# A nanobody against ribosome silencing factor

A tryptophan stands out among the strand residues of the target, ribosome silencing factor from Desulfonatronovibrio. The binder is a nanobody whose variable loops are CDR1, CDR2 and CDR3.

Target: MNDKPESLKKVNIILNNKLKMLGGLLSDKKARDILLFNVSNYSSVFEGIIVATAHGNRHCRALADHLLDEIKKQNLEYLGMEGYQEGEWILLDLNEIIIHLFTEETRLFYNLEGFWTKGSKIELTETPGTNS

Starting binder: QVKLEESGGGLVQAGGSLRLSCAASGSILGLYEMGWFRQAPGKEREFVADIILHRGRTYYADSVKGRFTIYRDNYKNTVYLQMNSLKPEDTAVYYCNAKGWFPQGDYWGQGTQVTVSS

The two are predicted to dock like this:
């Protein structure tokens, strides 16, 4: 129980780096309240979760567009997207990673500050001029 | 908090059909999986079927494949279990289960009784 396989450790490092890269893109494009979670130990369907806030519907769609461009550049898996037309809550399914983009109003309206008591929160190291 | 309400259980003759419904209440924007488990008297709760909500992907226990179908209503936060060709061994309390991000959790309904008479 105390020893994890080496392959699991490598998978966690690769996943965490993808989460940080995507979170950094969202930060660069002025998303707020970015949360990154590794949930591989708690979910058999998804391994990573990203949550971010846009300040309006157009910004939310723009963030999704930027993510789609990066997904293509990095040749990441992409299974689909929901909610783009409305732009209030957009879900992007990257197979192992699920990205939730909310407008500020939607995040507050549904009180979506949920506590992730399971899974590992990944800190997005973000300061001016640093790589996060 | 997500609350789940099952309905559609009852008494049916072997070979018959029933459709169970599970309606999710509260904030459901963060749910990613819903499904059904069942528990017969004196037995452990067992998996029946589930659906990944945004993917539509379904999975079934071997004992119900080809007889049961899980699907969602695109306009309601409701998942259905169509149970055909019912057998006495399908008799159990059926529980709806949902898994969510927002709020994070593993949620259960109170159960609905299904009784299949021979």
């Amino acid at each position: 129980m105390n020893d994890k396989p080496e392959s699991l450790k490598k998978v966690n490092i690769i996943l965490n780096n993808k989460l940080k890269m995507l979170g950094g893109l969202l930060s660069d494009k002025k998303a707020r309240d970015i949360l990154l979670f590794n949930v591989s130990n708690y979910s058999s369907v998804f391994e990573g979760i990203i949550v971010a806030t846009a300040h309006g519907n157009r910004h939310c769609r723009a963030l999704a567009d930027h993510l789609l461009d990066e997904i293509k550049k990095q040749n990441l898996e992409y299974l689909g997207m929901e909610g783009y037309q409305e732009g209030e809550w957009i879900l992007l399914d990257l197979n192992e990673i699920i990205i939730h983009l909310f407008t500020e109003e939607t995040r507050l309206f549904y009180n979506l500050e949920g506590f992730w008591t399971k899974g590992s929160k990944i800190e997005l190291t973000e300061t001016p001029g640093t790589n996060s | 908090q997500v609350k789940l309400e099952e309905s559609g259980g009852g008494l049916v003759q072997a070979g018959g059909s029933l459709r169970l419904s599970c309606a999710a209440s509260g904030s459901i924007l963060g749910l990613y999986e819903m499904g059904w488990f069942r528990q017969a008297p004196g037995k452990e709760r067992e998996f029946v079927a589930d659906i990944i909500l945004h993917r539509g992907r379904t999975y079934y226990a071997d004992s119900v494949k080809g007889r049961f179908t899980i699907y969602r209503d695109n306009y309601k936060n409701t998942v259905y279990l169509q149970m055909n060709s019912l057998k006495p061994e399908d008799t159990a309390v059926y529980y709806c289960n949902a898994k969510g991000w927002f709020p994070q959790g593993d949620y259960w309904g109170q159960g609905t009784q299904v009784t299949v008479s021979s």

That tryptophan is target Trp89, with each chain numbered sequentially rather than by an antibody scheme. All structures and outcomes here are computed, and no binding was measured. Each mutant edits the best binder so far, the baseline, and is compared with it.

## Around CDR3

What happens to binding in the L29A+W101F+Q104P mutant?

Result: It is predicted to go down. Neither the starting binder nor this mutant can be placed reliably on the target, so contacts cannot explain the decline.

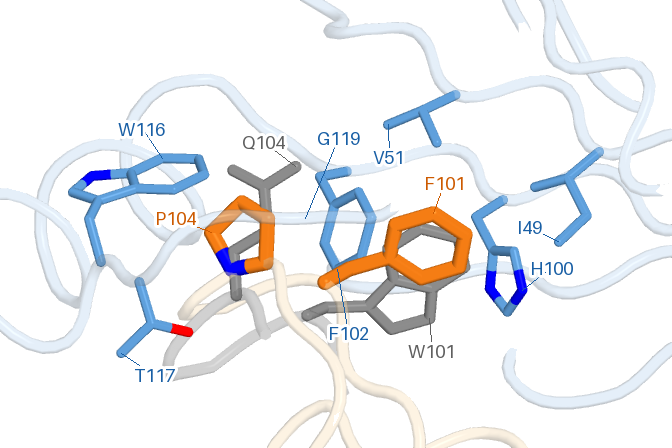
W101F and Q104P near target Ile49, His100 and Trp116, with the old binder overlaid on the new pose (old side chains gray, new orange, target blue). In every panel, a dashed line is a polar contact in that particular model; the text goes by what most predictions agree on, which may be fewer bonds.

Does W101F alone improve binding, or is it a liability?

Result: It is a predicted liability. The pose remains uncertain, but this CDR3 position may prefer tryptophan's larger ring system.

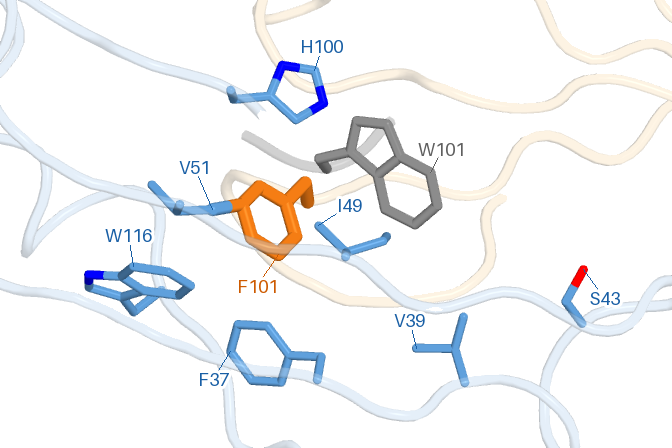
W101F near target Val39, Ile49 and His100.

Should R55F+W101L+Q104R be a priority to make?

Result: No, predicted binding falls. This mutant also gives up binder Trp101, but with combined edits and no dependable pose, the cause stays open.

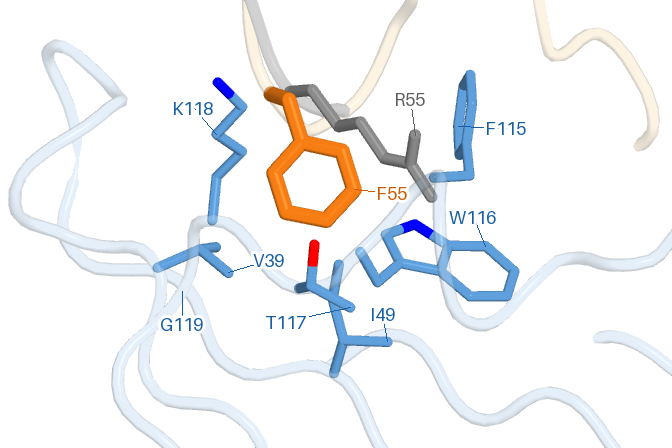
R55F near target Phe115 and Trp116, with the old binder overlaid on the new pose.

Does Q104I weaken the interaction?

Result: No, the modelled interaction tightens, and this becomes the baseline. A definite pose emerges, with binder Ile104 against target Val39 and Ile49. A hydrocarbon side chain plausibly suits these nonpolar neighbors better than glutamine's amide.

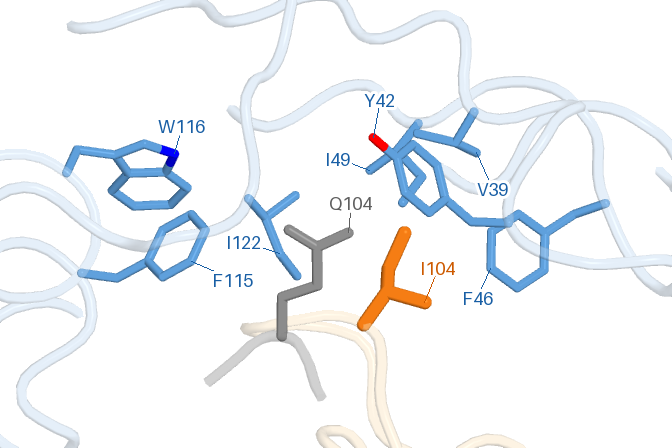
Q104I near target Val39, Tyr42 and Ile49.

## CDR2 and neighboring CDR1

What happens to binding with H54F?

Result: It is predicted to rise, and the edit is kept. Binder His54 lies against target Glu82, Leu91 and Asp93, hydrogen-bonding to the aspartate; Phe54 instead meets Val45, Asp93 and Ile98. Nonpolar burial may outweigh the lost bond, though other contacts change too. Binder Trp101 gains target Ile49 and Trp89, and binder Arg55 hydrogen-bonds to the target's Val45 backbone. Binder Ser27 and Tyr32 lose some packing, and binder Arg72 loses its salt bridge to target Glu82.

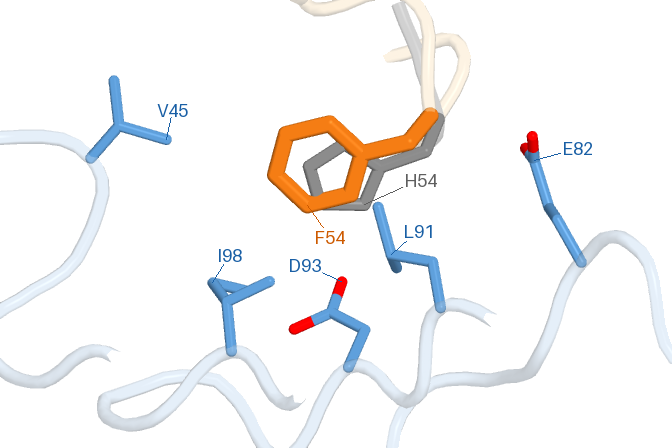
H54F near target Val45, Asp93 and Ile98.

Is Y32V an improvement or a liability?

Result: It is a severe predicted liability. Binder Tyr32, in CDR1, rests on target Phe46, and with valine the pose becomes uncertain. A short, branched side chain probably cannot replace that aromatic contact.

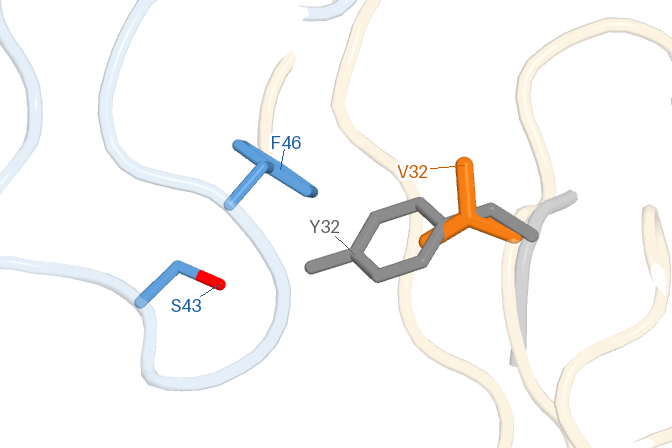
Y32V near target Ser43 and Phe46, with the mutant overlaid on the earlier pose.

Does Y32T+I52L+F54L deserve priority?

Result: No, predicted binding falls sharply. In the baseline, binder Tyr32 meets target Phe46, while binder Ile52 and Phe54 share target Val45. The mutant has no reliable placement, perhaps because it sheds both rings, though no edit is isolated.

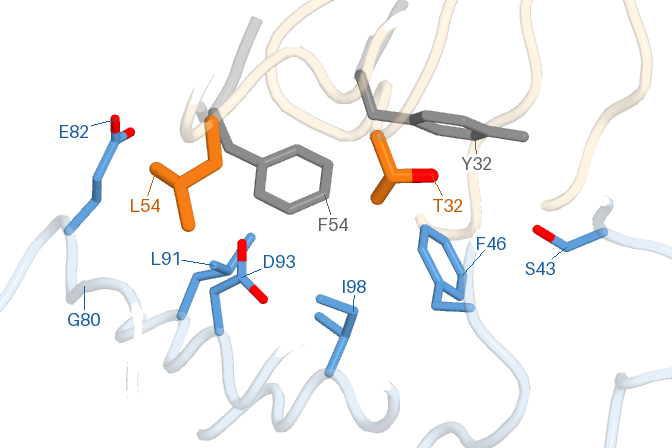
F54L and Y32T near target Phe46, Leu91 and Asp93.

## Across the three loops

Does I104V loosen the binder's hold?

Result: Yes, the computed interaction weakens. Binder Ile104 now sits against target Tyr42 and Trp116; valine keeps Tyr42 but trades Trp116 for Phe115 and Lys118. Binder Phe54 also leaves target Val45, and binder Trp101 leaves target Trp89, suggesting that the shorter side chain alters how the loops sit.

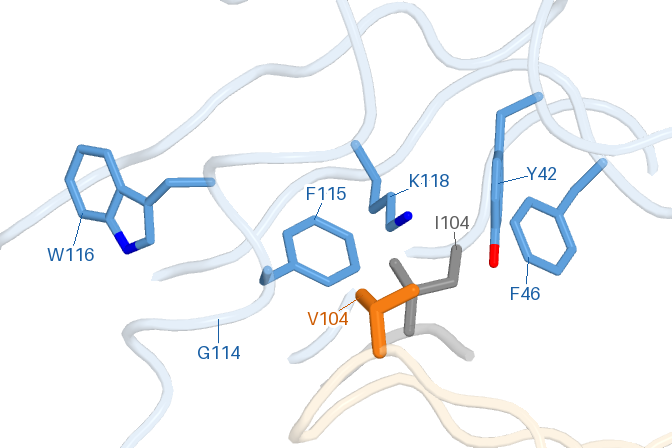
I104V near target Tyr42, Phe115, Trp116 and Lys118.

How does binding respond to L29A+E33Q+G56N?

Result: It is expected to go up, and all three edits join the baseline. Binder Leu29 touches target Trp89 and Tyr110, while alanine keeps only Tyr110. Binder residue 33 grazes target Val45 either way, and binder residue 56 has no consistent partner. Binder Pro103 gains target Lys118 as binder Ile104 loses target Trp116. These contacts do not readily explain the gain.

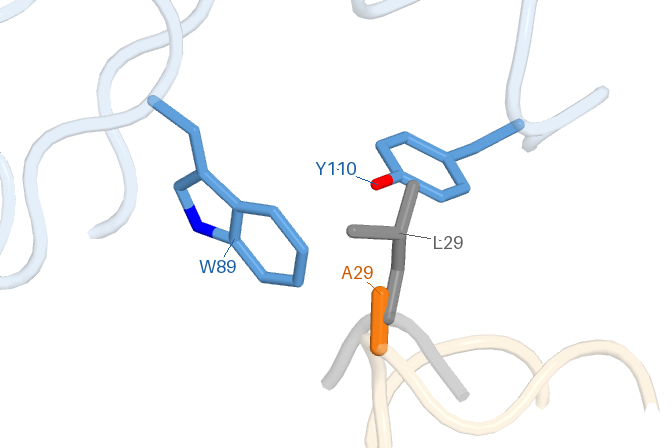
L29A near target Trp89 and Tyr110.

Does Y32G+F54K+P103F help binding or hurt it?

Result: It is predicted to hurt badly. The original binder residues contact target Phe46, the Leu91/Asp93/Ile98 patch and Lys118, respectively, and the mutant finds no settled pose. Removing the tyrosine ring or putting a charge beside nonpolar residues could each contribute.

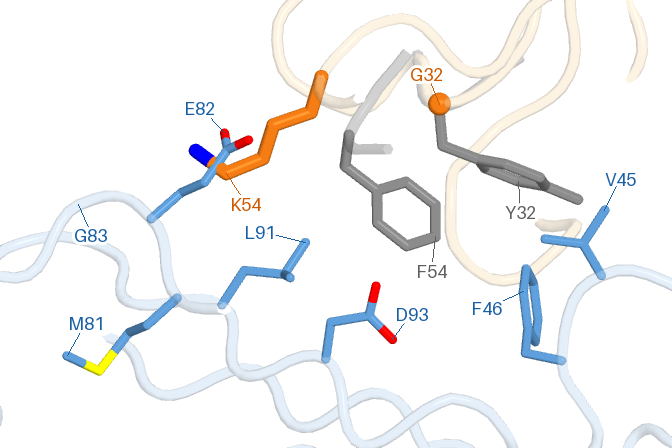
F54K and Y32G near target Phe46, Leu91 and Asp93, with the mutant overlaid on the earlier pose.

Should F102L be prioritized?

Result: No, modelled binding falls. Binder Phe102, in CDR3, nestles among target Val51, Trp89, His100, Leu112, Phe115 and the target's own Phe102. Leucine picks up target Tyr110 but loses Val51, His100 and Phe102, so it probably fills this aromatic pocket less well.

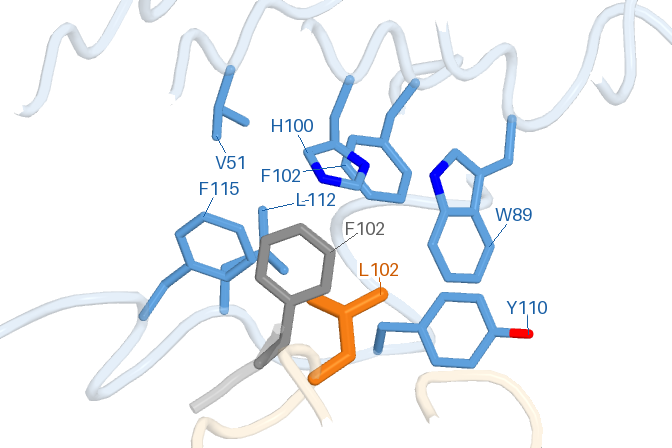
F102L near target Val51, Trp89, His100 and Phe115.

Does G30Y weaken the interaction?

Result: Yes, it is predicted to. Binder Gly30, in CDR1, only brushes target Trp89, whereas tyrosine lies against both Trp89 and Tyr110. Binder Pro103 meanwhile loses target Lys118. The ring may add local contact at a cost to the wider fit.

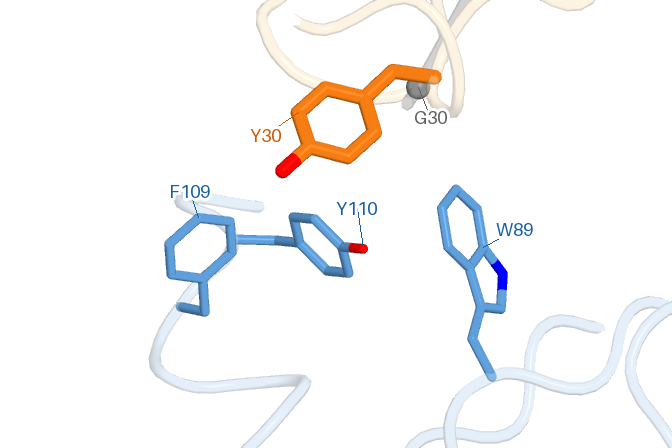
G30Y near target Trp89 and Tyr110.

What does I52M do to binding?

Result: Predicted binding drops steeply. Both side chains reach target Val45 from CDR2, but binder Arg55 loses its hydrogen bond to that valine's backbone, and binder Pro103 leaves target Lys118. Isoleucine may brace the loop better than flexible methionine, although the contacts hardly explain so large a drop.

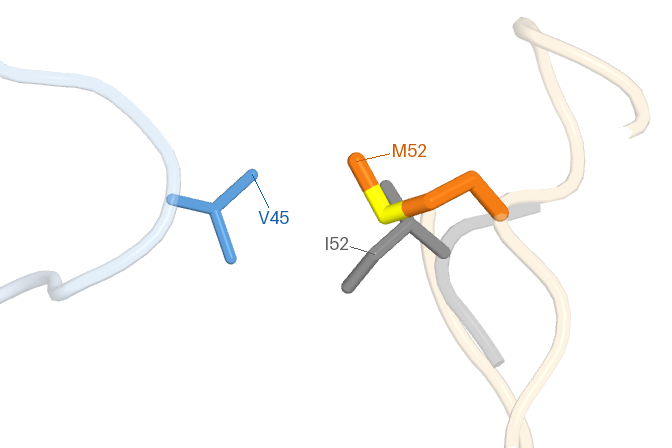
I52M beside target Val45.

Is A29G+F54M+F102D an asset or a liability?

Result: It is a major predicted liability. Binder Ala29 touches target Tyr110 and both phenylalanines occupy largely nonpolar sites, but the mutant cannot be placed with confidence. Charged aspartate seems ill suited to the aromatic pocket, though the other edits may share the blame.

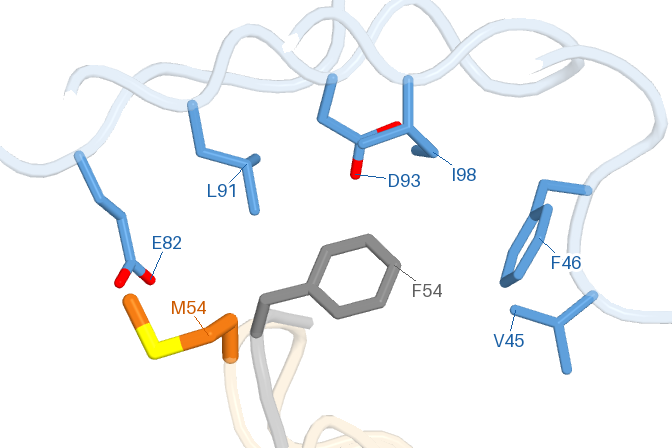
F54M near target Leu91, Asp93 and Ile98, with the mutant overlaid on the earlier pose.

## CDR1 and the flank of CDR3

Is there reason to prioritize P103S?

Result: Not particularly; predicted binding is about the same, and the baseline stays. Binder Pro103 touches target Lys118, while serine has no lasting contact. Neighboring contacts adjust, including binder Trp101 reaching target Phe115, which may compensate.

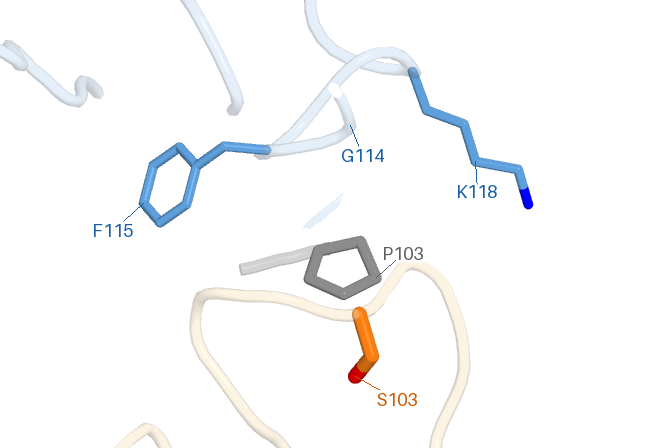
P103S near target Phe115 and Lys118.

Does G30L+M34V+G105D weaken the interaction?

Result: No, it tightens in the model, giving a new baseline. Where glycines offered little, binder Leu30 packs against target Trp89 and Tyr110, and binder Asp105 forms a salt bridge with target Lys118, which binder Pro103 releases. Binder residue 34 has no steady target partner before or after. Binder Ser27, Ala29 and Tyr32 gain target Tyr110, Trp89 and Val45, respectively. Both packing and charge pairing may help, but no edit can take sole credit.

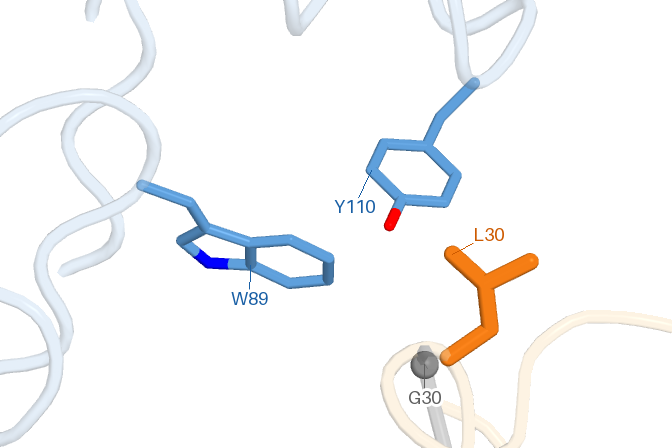
G30L near target Trp89 and Tyr110.

What happens to binding with A29L+Y32S+I52M?

Result: It is predicted to fall a long way. Binder residues 29 and 52 keep target Trp89 and Val45, but Ser32 loses the tyrosine's hydrogen bond to target Ser43 and its packing against Val45 and Phe46. The binder shifts, and its Leu30, Phe54 and Trp101 lose some contact. This fits the earlier single edits at positions 32 and 52.

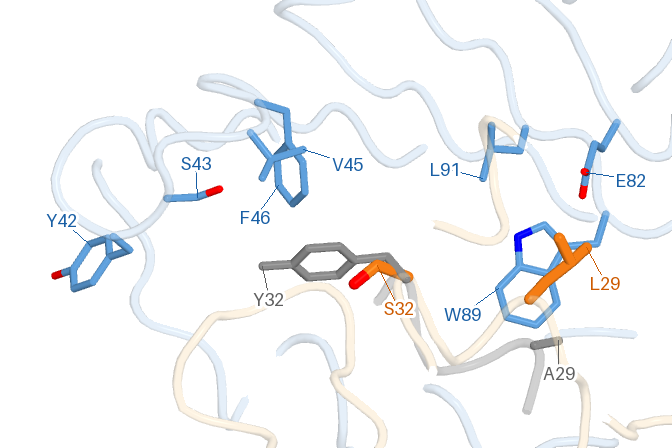
A29L and Y32S near target Ser43, Phe46 and Trp89.

## The whole interface

The best design carries L29A+G30L+E33Q+M34V+H54F+G56N+Q104I+G105D. It has a confidently modelled interface and is predicted to bind far better than the starting binder.

Final binder: QVKLEESGGGLVQAGGSLRLSCAASGSIALLYQVGWFRQAPGKEREFVADIILFRNRTYYADSVKGRFTIYRDNYKNTVYLQMNSLKPEDTAVYYCNAKGWFPIDDYWGQGTQVTVSS

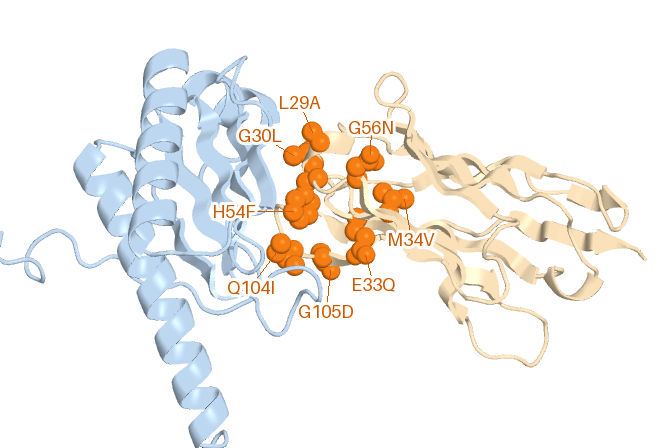
The final complex, with the target pale blue, the binder pale orange and side chains changed from the start as orange spheres.

The predictions favor aromatic side chains against this largely nonpolar site. Binder Phe102 fills the pocket beside target Trp89, and binder Trp101 covers target Phe46, Ile49, Leu91, Ile98 and His100. Binder Phe54 meets target Val45, Leu91, Asp93 and Ile98, while binder Tyr32 engages the target loop from Ser43 to Phe46.

Around these rings, the models prefer isoleucine at binder positions 52 and 104, the latter against target Tyr42 and Phe46 with a backbone hydrogen bond to Thr117. Binder Arg55 and Asp105 supply opposite charges to target Asp93 and Lys118. Binder Ala29, Leu30 and Asp105 are supported only within combined edits, and position 103 tolerates serine.

The predictions argue against shrinking the binder's rings at 32, 101 or 102, and against methionine at 52, valine at 104 or tyrosine at 30.